Biochemist: The target is bacterial RNA polymerase subunit sigma-70, with this sequence: MCRIRDPSHGELDDGALLAASLGGGDAGRRAFEAIVRRHEGWLVRLTTYILGSQAEAEEVTQEVFLRAYRARGTFRGEATVRGWLRVIATRLAYNHRSSARARQRREYRVGELATTSTPDPRSRYEADDALVKVLAELSYPYREILLLRHLEELSLQEIAEVLDIGLSAAKMRLGRARVAFLERFKEKTDG

The starting minibinder is: NEKLEEMLEEIFKKIFKLPYLILKWYENKGSSKAEKLKKEIKDLLKEIKEMMDEYEKEKKEAQ

A model of the two together, with the target as the first chain:
Amino acid sequence: MCRIRDPSHGELDDGALLAASLGGGDAGRRAFEAIVRRHEGWLVRLTTYILGSQAEAEEVTQEVFLRAYRARGTFRGEATVRGWLRVIATRLAYNHRSSARARQRREYRVGELATTSTPDPRSRYEADDALVKVLAELSYPYREILLLRHLEELSLQEIAEVLDIGLSAAKMRLGRARVAFLERFKEKTDG
Amino acid sequence: NEKLEEMLEEIFKKIFKLPYLILKWYENKGSSKAEKLKKEIKDLLKEIKEMMDEYEKEKKEAQ
């Protein structure tokens, strides 16, 4: 078995690459391009999960990197670059999904010409809504670790590094987050 | 506890397949493929419920 050498294991960590990107010119541009190459894949998967469309996810992911590039000088190194990108991505993807659903509702109401303004009577997929609703109801640390583990498919060790916590703390938080999730998910999917 | 953790891993793998399948179903509405996807989603939900029930039973026995 032969593994292709991963450039992300190469010569600079993400923080060093982001700092180098401030330098301008071709070297700065190439440093930021290395960040894009390292993070694009998992960001596209994350945003695809939230949006439900790979095409839209690719568009939102491009916006993630544009925002990260513009804000790179404000990154203070207290969080990992991966964690910083994730915050931008989830915010953009969630706002995009909310806007798209609002647009669909306005188009539906216009087509009916109803005398009373009632919301769409139900989501098309209760199970999908339940997953999104439960994630939104969880505290941010619980939602975060579930997404890192089950959507982004990180190992516990990778999660510990991303969150800057001990491995035991990551394991404990994941266990608690899973229990909290299942209790709420069960309630929303009974029937 | 190791058994319970493994059960949770499998349950969550299944749960996080749901949004992808549901979106594929929506994209294929009105075709024969949609009916097959709808059945696949229903079967997955049934499997998840059974796994969650088994997890609760095993957790109770481990007390």
């Amino acid at each position: 078995m032969c593994r292709i050498r991963d450039p992300s294991h190469g010569e600079l960590d993400d923080g060093a690459l982001l700092a180098a990107s401030l330098g301008g010119g071709d070297a700065g541009r190439r440093a930021f391009e290395a960040i894009v190459r390292r993070h694009e894949g998992w960001l596209v998967r994350l945003t695809t999960y939230i949006l439900g469309s790979q095409a839209e996810a690719e568009e939102v992911t491009q916006e993630v990197f544009l925002r990260a590039y513009r804000a790179r000088g404000t990154f203070r190194g207290e969080a990992t670059v991966r964690g910083w990108l994730r915050v931008i991505a989830t915010r953009l993807a969630y706002n995009h999904r909310s806007s798209a659903r609002a647009r669909q509702r306005r188009e539906y109401r216009v087509g009916e010409l109803a005398t009373t303004s009632t919301p769409d009577p139900r989501s098309r997929y209760e199970a999908d809504d339940a997953l999104v609703k439960v994630l939104a109801e969880l505290s941010y640390p619980y939602r975060e670790i579930l997404l890192l583990r089950h959507l982004e498919e990180l190992s516990l060790q990778e999660i510990a590094e991303v969150l800057d916590i001990g491995l035991s703390a990551a394991k404990m938080r994941l266990g608690r987050a899973r229990v909290a999730f299942l209790e709420r998910f069960k309630e929303k999917t009974d029937g | 506890n190791e058994k319970l953790e493994e059960m949770l891993e499998e349950i969550f793998k299944k749960i996080f397949k749901l949004p992808y399948l549901i979106l594929k179903w929506y994209e294929n509405k009105g075709s024969s493929k949609a009916e097959k996807l709808k059945k696949e989603i229903k079967d997955l939900l049934k499997e998840i419920k059974e796994m969650m029930d088994e997890y609760e039973k095993e957790k109770k026995e481990a007390q």

Structural biologist: All structures and binding effects here are predictions, not measurements, and may be mistaken.

Biochemist: What is your best estimate of how changing binder tyrosine 20 to glutamate affects binding?

Structural biologist: It strengthens predicted binding, so this becomes the working design. Tyr20, in the first helix, has no steady partner, whereas Glu20 forms a salt bridge with target Arg86. Binder Leu23 also meets target Trp42, and binder Lys38 meets target Tyr125. A smaller, polar side chain may suit this charged neighbourhood better than a ring.

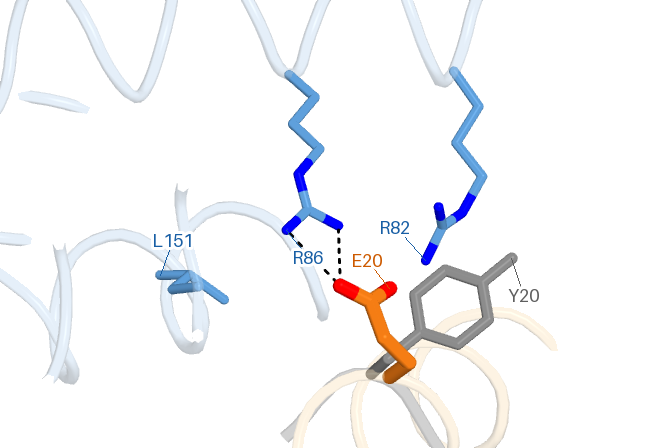
Tyrosine 20 (gray) to glutamate (orange), with the old binder overlaid on the new pose and target Arg82, Arg86 and Leu151 in blue. The close-ups each come from a single predicted structure, whose polar contacts are dashed; only those that persist from model to model count as bonds in the text.

Biochemist: How would you characterise phenylalanine 16 to methionine?

Structural biologist: Binding is predicted to suffer, so Phe16 stays. Its ring lies against target His150 and Phe181, while methionine keeps only His150. Losing the aromatic pairing probably outweighs a new salt bridge from binder Glu20 to target Arg82.

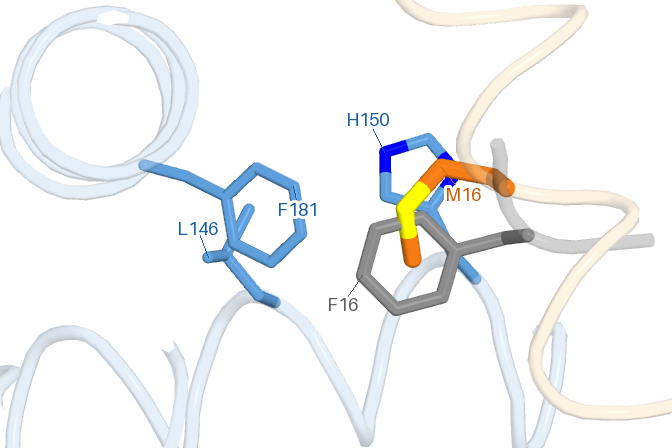
Phenylalanine 16 to methionine, beside target Leu146, His150 and Phe181.

Biochemist: Does leucine 45 to phenylalanine make a stronger or weaker binder?

Structural biologist: Stronger, as modelled, and the change is kept. From the second helix, Leu45 touches target Ala127, while phenylalanine also reaches Glu126, Phe185 and Thr189. Binder Leu18 gains contact with Ala127 too. The broader coverage may help, at least in this version of the binder.

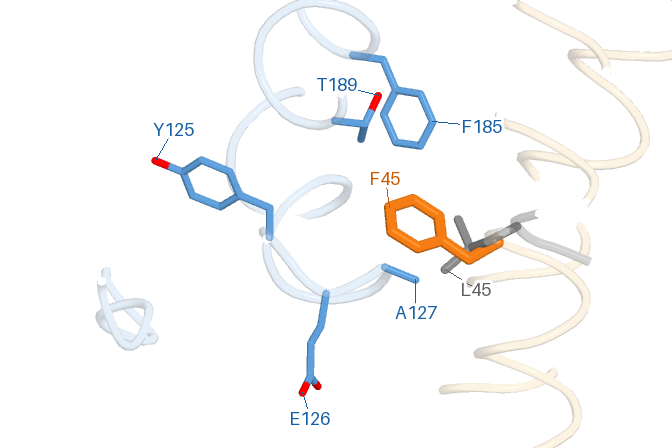
Leucine 45 to phenylalanine, with target Glu126, Ala127, Phe185 and Thr189.

Biochemist: Would changing tyrosine 26 to glutamine improve the working design?

Structural biologist: No, it is a predicted setback, and we keep Tyr26. This first-helix ring rests against target Gly41, Trp42 and Arg45 and hydrogen-bonds to Arg45. Glutamine merely grazes target Ser123. Binder Pro19, Leu23 and Glu27 also lose their respective contacts with target Leu151, Leu46 and Trp42, suggesting that the ring seats this whole stretch.

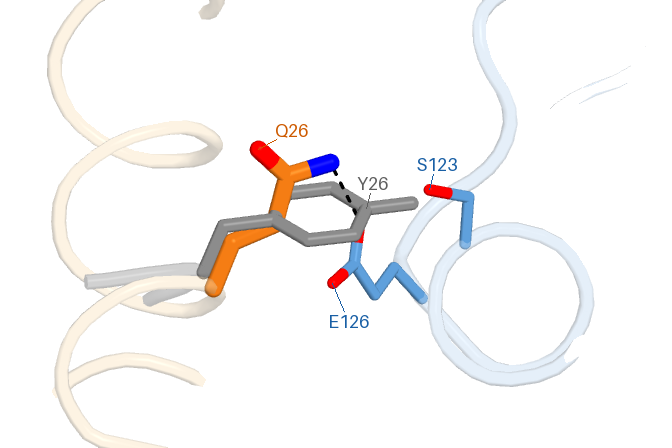
Tyrosine 26 to glutamine, with the old binder overlaid on the new pose near target Ser123 and Glu126.

Biochemist: Is glutamate 20 to aspartate deleterious to binding?

Structural biologist: No, it is computed to be neutral, and Glu20 remains. The shorter aspartate loses the bridge to target Arg86 and finds no steady replacement. That suggests the bridge alone does not explain glutamate's advantage over tyrosine.

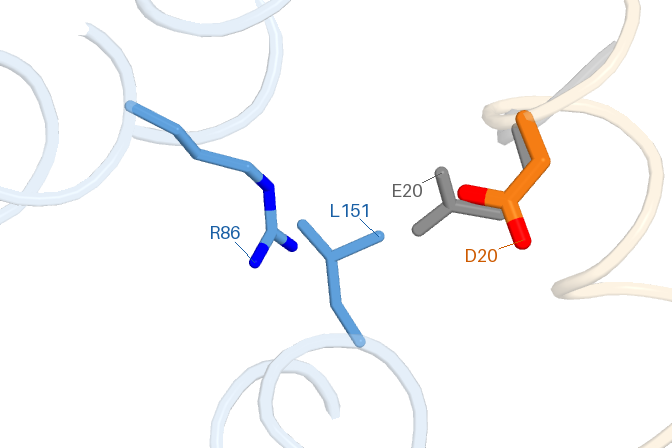
Glutamate 20 to aspartate, near target Arg86 and Leu151.

Biochemist: If we change proline 19 to leucine, does the binder hold on any differently?

Structural biologist: Yes, it is expected to hold on better, so Leu19 joins the working design. Proline touches target Tyr49, Leu131 and Leu151, and leucine keeps only Tyr49. However, binder Leu18 now reaches target Leu131, and binder Ile22 reaches target Ala127. Proline strains helices, so leucine may let its neighbours in the first helix settle against the target.

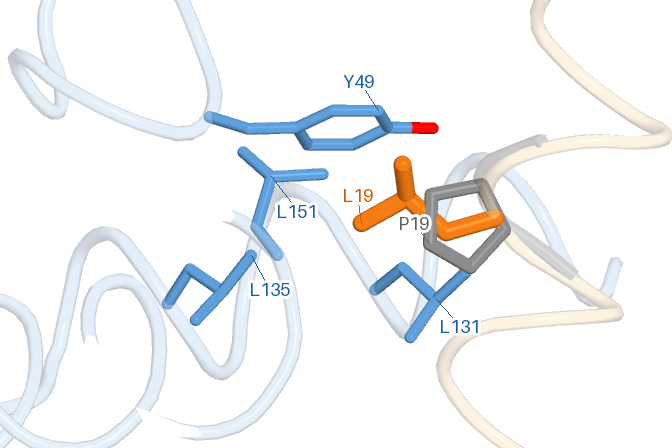
Proline 19 to leucine, among target Tyr49, Leu131 and Leu151.

Biochemist: Would you estimate that returning phenylalanine 45 to leucine strengthens, weakens or preserves binding?

Structural biologist: Preserves it, by this prediction, and Phe45 stays. Leucine keeps target Phe185 but gives up Ala127 and Thr189. Elsewhere, binder Lys49 hydrogen-bonds to the backbone of Thr189, and binder Asp53 no longer sits near the like charge of target Asp190. Such adjustments may compensate for the missing ring.

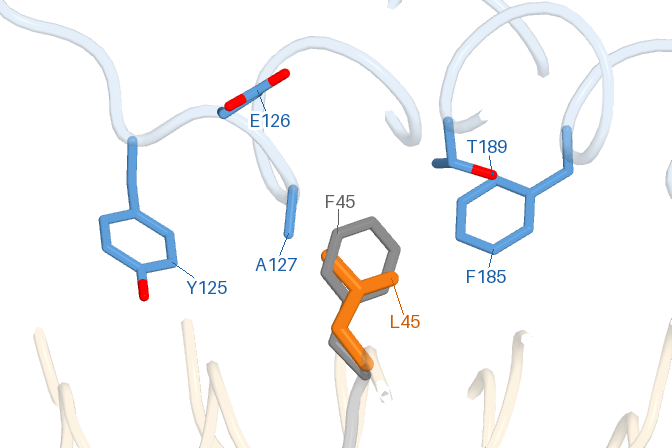
Phenylalanine 45 to leucine, with target Ala127, Phe185 and Thr189.

Biochemist: What is the binding outcome of glutamate 20 to glutamine?

Structural biologist: Predicted binding is essentially unchanged, so we continue with Glu20. Neutral glutamine gives up the salt bridge to target Arg86 and only brushes Leu151. The negative charge appears dispensable here.

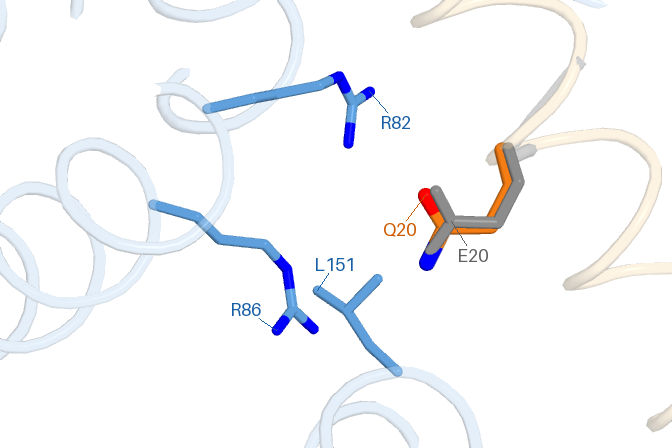
Glutamate 20 to glutamine, near target Arg82, Arg86 and Leu151.

Biochemist: Is the tyrosine 26 to phenylalanine variant stronger or weaker than the working design?

Structural biologist: Neither, it is modelled about on par, and Tyr26 is retained. Removing the hydroxyl costs hydrogen bonds to target Arg45 and Asp128, but the ring still lies against Gly41, Trp42 and Arg45. Taken with the glutamine result at this position, that points to the ring as the useful part.

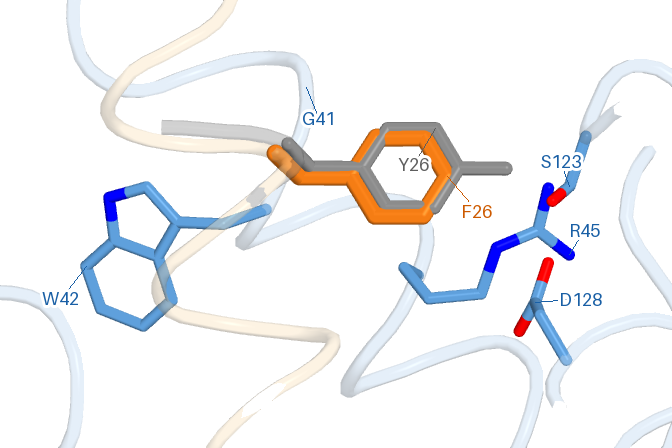
Tyrosine 26 to phenylalanine, beside target Gly41, Trp42, Arg45 and Asp128.

Biochemist: Would swapping in the leucine 19 to serine variant improve our hit?

Structural biologist: No, the prediction is a lateral move, and Leu19 stays. Serine touches target Tyr49 as leucine does, although binder Leu18 and Ile22 lose the contacts that came with Leu19. Leucine's earlier advantage may therefore owe more to replacing proline than to those contacts or to hydrophobic bulk.

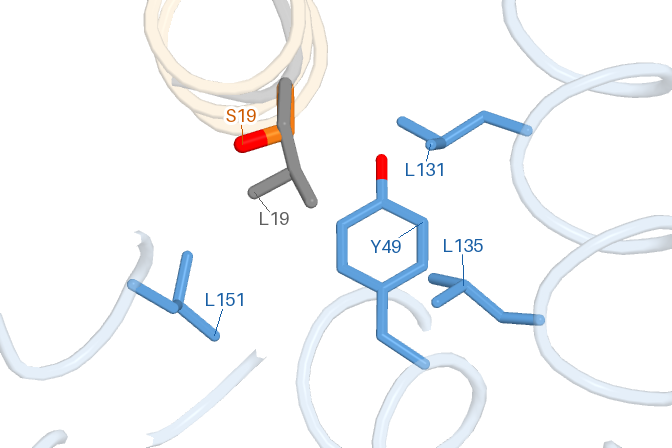
Leucine 19 to serine, among target Tyr49, Leu131 and Leu151.

Biochemist: With Leu19 now in place, is glutamate 20 to aspartate deleterious?

Structural biologist: No, it is again predicted to be neutral, and we keep Glu20. This time aspartate bridges to target Arg82 as well as to glutamate's partner, Arg86. The added pairing brings no evident benefit, perhaps because water competes for these charges.

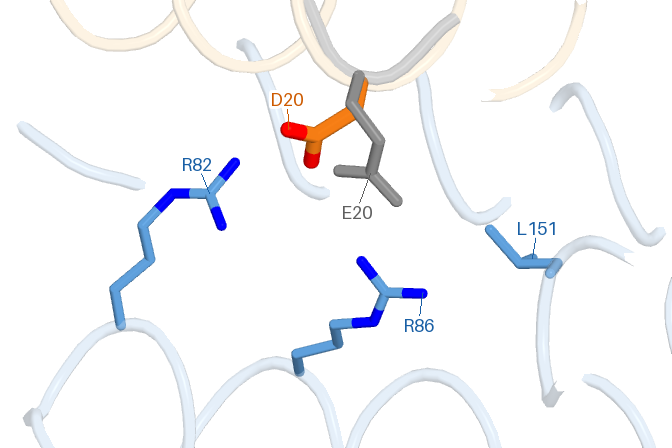
Glutamate 20 to aspartate, with target Arg82, Arg86 and Leu151.

Biochemist: If we combine phenylalanine 12 to tyrosine with glutamate 20 to glutamine, does the binder's hold change?

Structural biologist: Yes, its modelled hold weakens, and neither change is kept. Phe12, in the first helix, nestles among target Leu146, His150, Arg178, Phe181 and Leu182. Tyrosine retains only Arg178, hydrogen-bonding to its backbone, while Gln20 loses the bridge to target Arg86. Since Gln20 alone is neutral, tyrosine is the likelier cause, perhaps because its hydroxyl fits poorly in this largely nonpolar pocket.

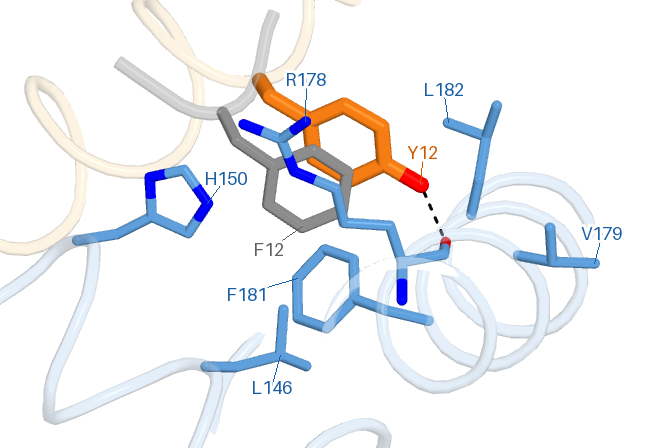
Phenylalanine 12 to tyrosine, among target Leu146, His150, Arg178, Phe181 and Leu182.

Biochemist: What is your estimate for phenylalanine 12 to valine together with lysine 38 to aspartate?

Structural biologist: The pair strengthens predicted binding, and both changes go forward. Valine keeps target His150, Arg178 and Phe181 but releases Leu146 and Leu182. Nearby, binder Leu8 gains target Arg178 and Val179, though binder Phe16 and Leu18 lose some contacts.

In the second helix, Lys38 has no steady partner in the working design, whereas Asp38 forms a salt bridge with target Arg124 and both touches and hydrogen-bonds to Tyr125. Reversing the charge plausibly suits that arginine, and a smaller residue at 12 may let its helix sit closer. Neither change appears alone, so the credit cannot be assigned.

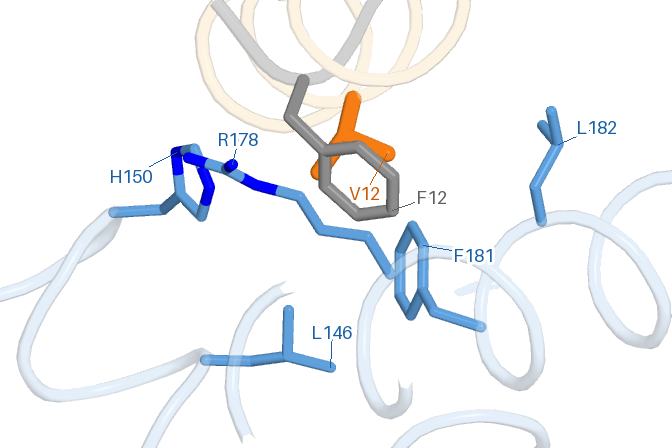
Phenylalanine 12 to valine, with target Leu146, His150, Arg178, Phe181 and Leu182.

Biochemist: How would you describe the outcome of leucine 19 to glutamine?

Structural biologist: Computed binding is impaired, so Leu19 remains. Both side chains touch target Tyr49 and Leu131, so their direct contacts do not explain it. Elsewhere, binder Ile15 loses target Leu131, and binder Trp25 loses its hydrogen bond to target Tyr125. Since serine is tolerated in an earlier design, the trouble may be a longer polar side chain disturbing the surrounding fit.

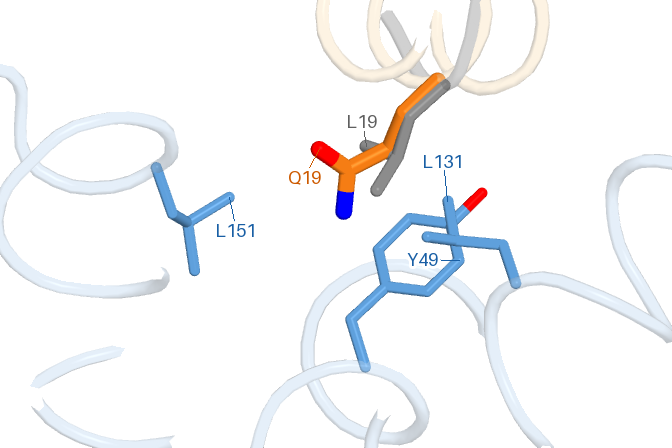
Leucine 19 to glutamine, beside target Tyr49, Leu131 and Leu151.

Biochemist: Is a variant with glutamate 9 to aspartate and isoleucine 11 to valine stronger or weaker?

Structural biologist: Neither, it is predicted to be about level, and the working design stands. Both changes shorten first-helix side chains while conserving their chemistry. Asp9 keeps the contact and salt bridge with target Arg178, and Val11 still touches target Leu182.

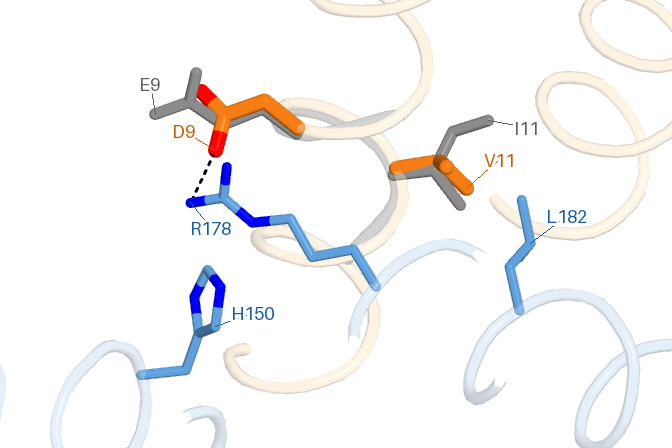
Glutamate 9 to aspartate and isoleucine 11 to valine, near target His150, Arg178 and Leu182.

Biochemist: Which design comes out best overall?

Structural biologist: The one carrying Val12, Leu19, Glu20, Asp38 and Phe45. It is predicted to bind far better than the starting design, and its interface is modelled with confidence. Its sequence is: NEKLEEMLEEIVKKIFKLLELILKWYENKGSSKAEKLDKEIKDLFKEIKEMMDEYEKEKKEAQ

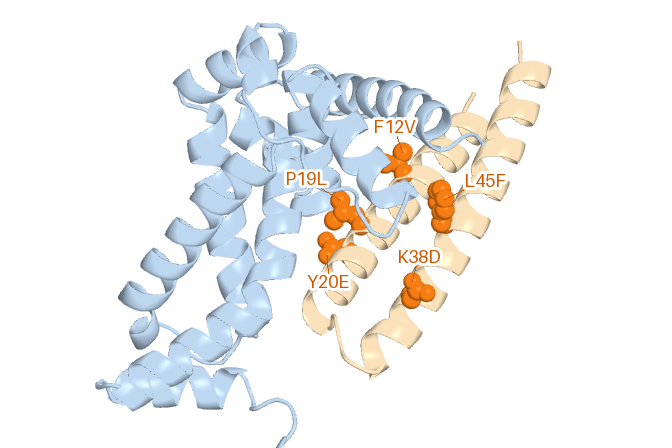
The final complex, with the target pale blue, the binder pale orange and side chains that differ from the start as orange spheres.

Biochemist: So what does this target want from a binder?

Structural biologist: The predictions favor a largely nonpolar face on the first helix, with aromatic rings at binder position 16, against target His150 and Phe181, and at 26, against target Gly41, Trp42 and Arg45. Binder Leu8, Ile15 and Leu23 extend that face, though their contributions are untested. Leucine or serine suits position 19. On the second helix, 45 favors a hydrophobic residue near target Phe185, with phenylalanine's edge over leucine depending on context.

They also favor valine at 12 combined with aspartate at 38, which faces target Arg124 and Tyr125. Binder position 20 accepts glutamate, aspartate or glutamine, with no apparent reward for extra salt bridges. The choices to avoid are methionine at 16, glutamine at 26, proline or glutamine at 19, tyrosine at 20 and probably tyrosine at 12.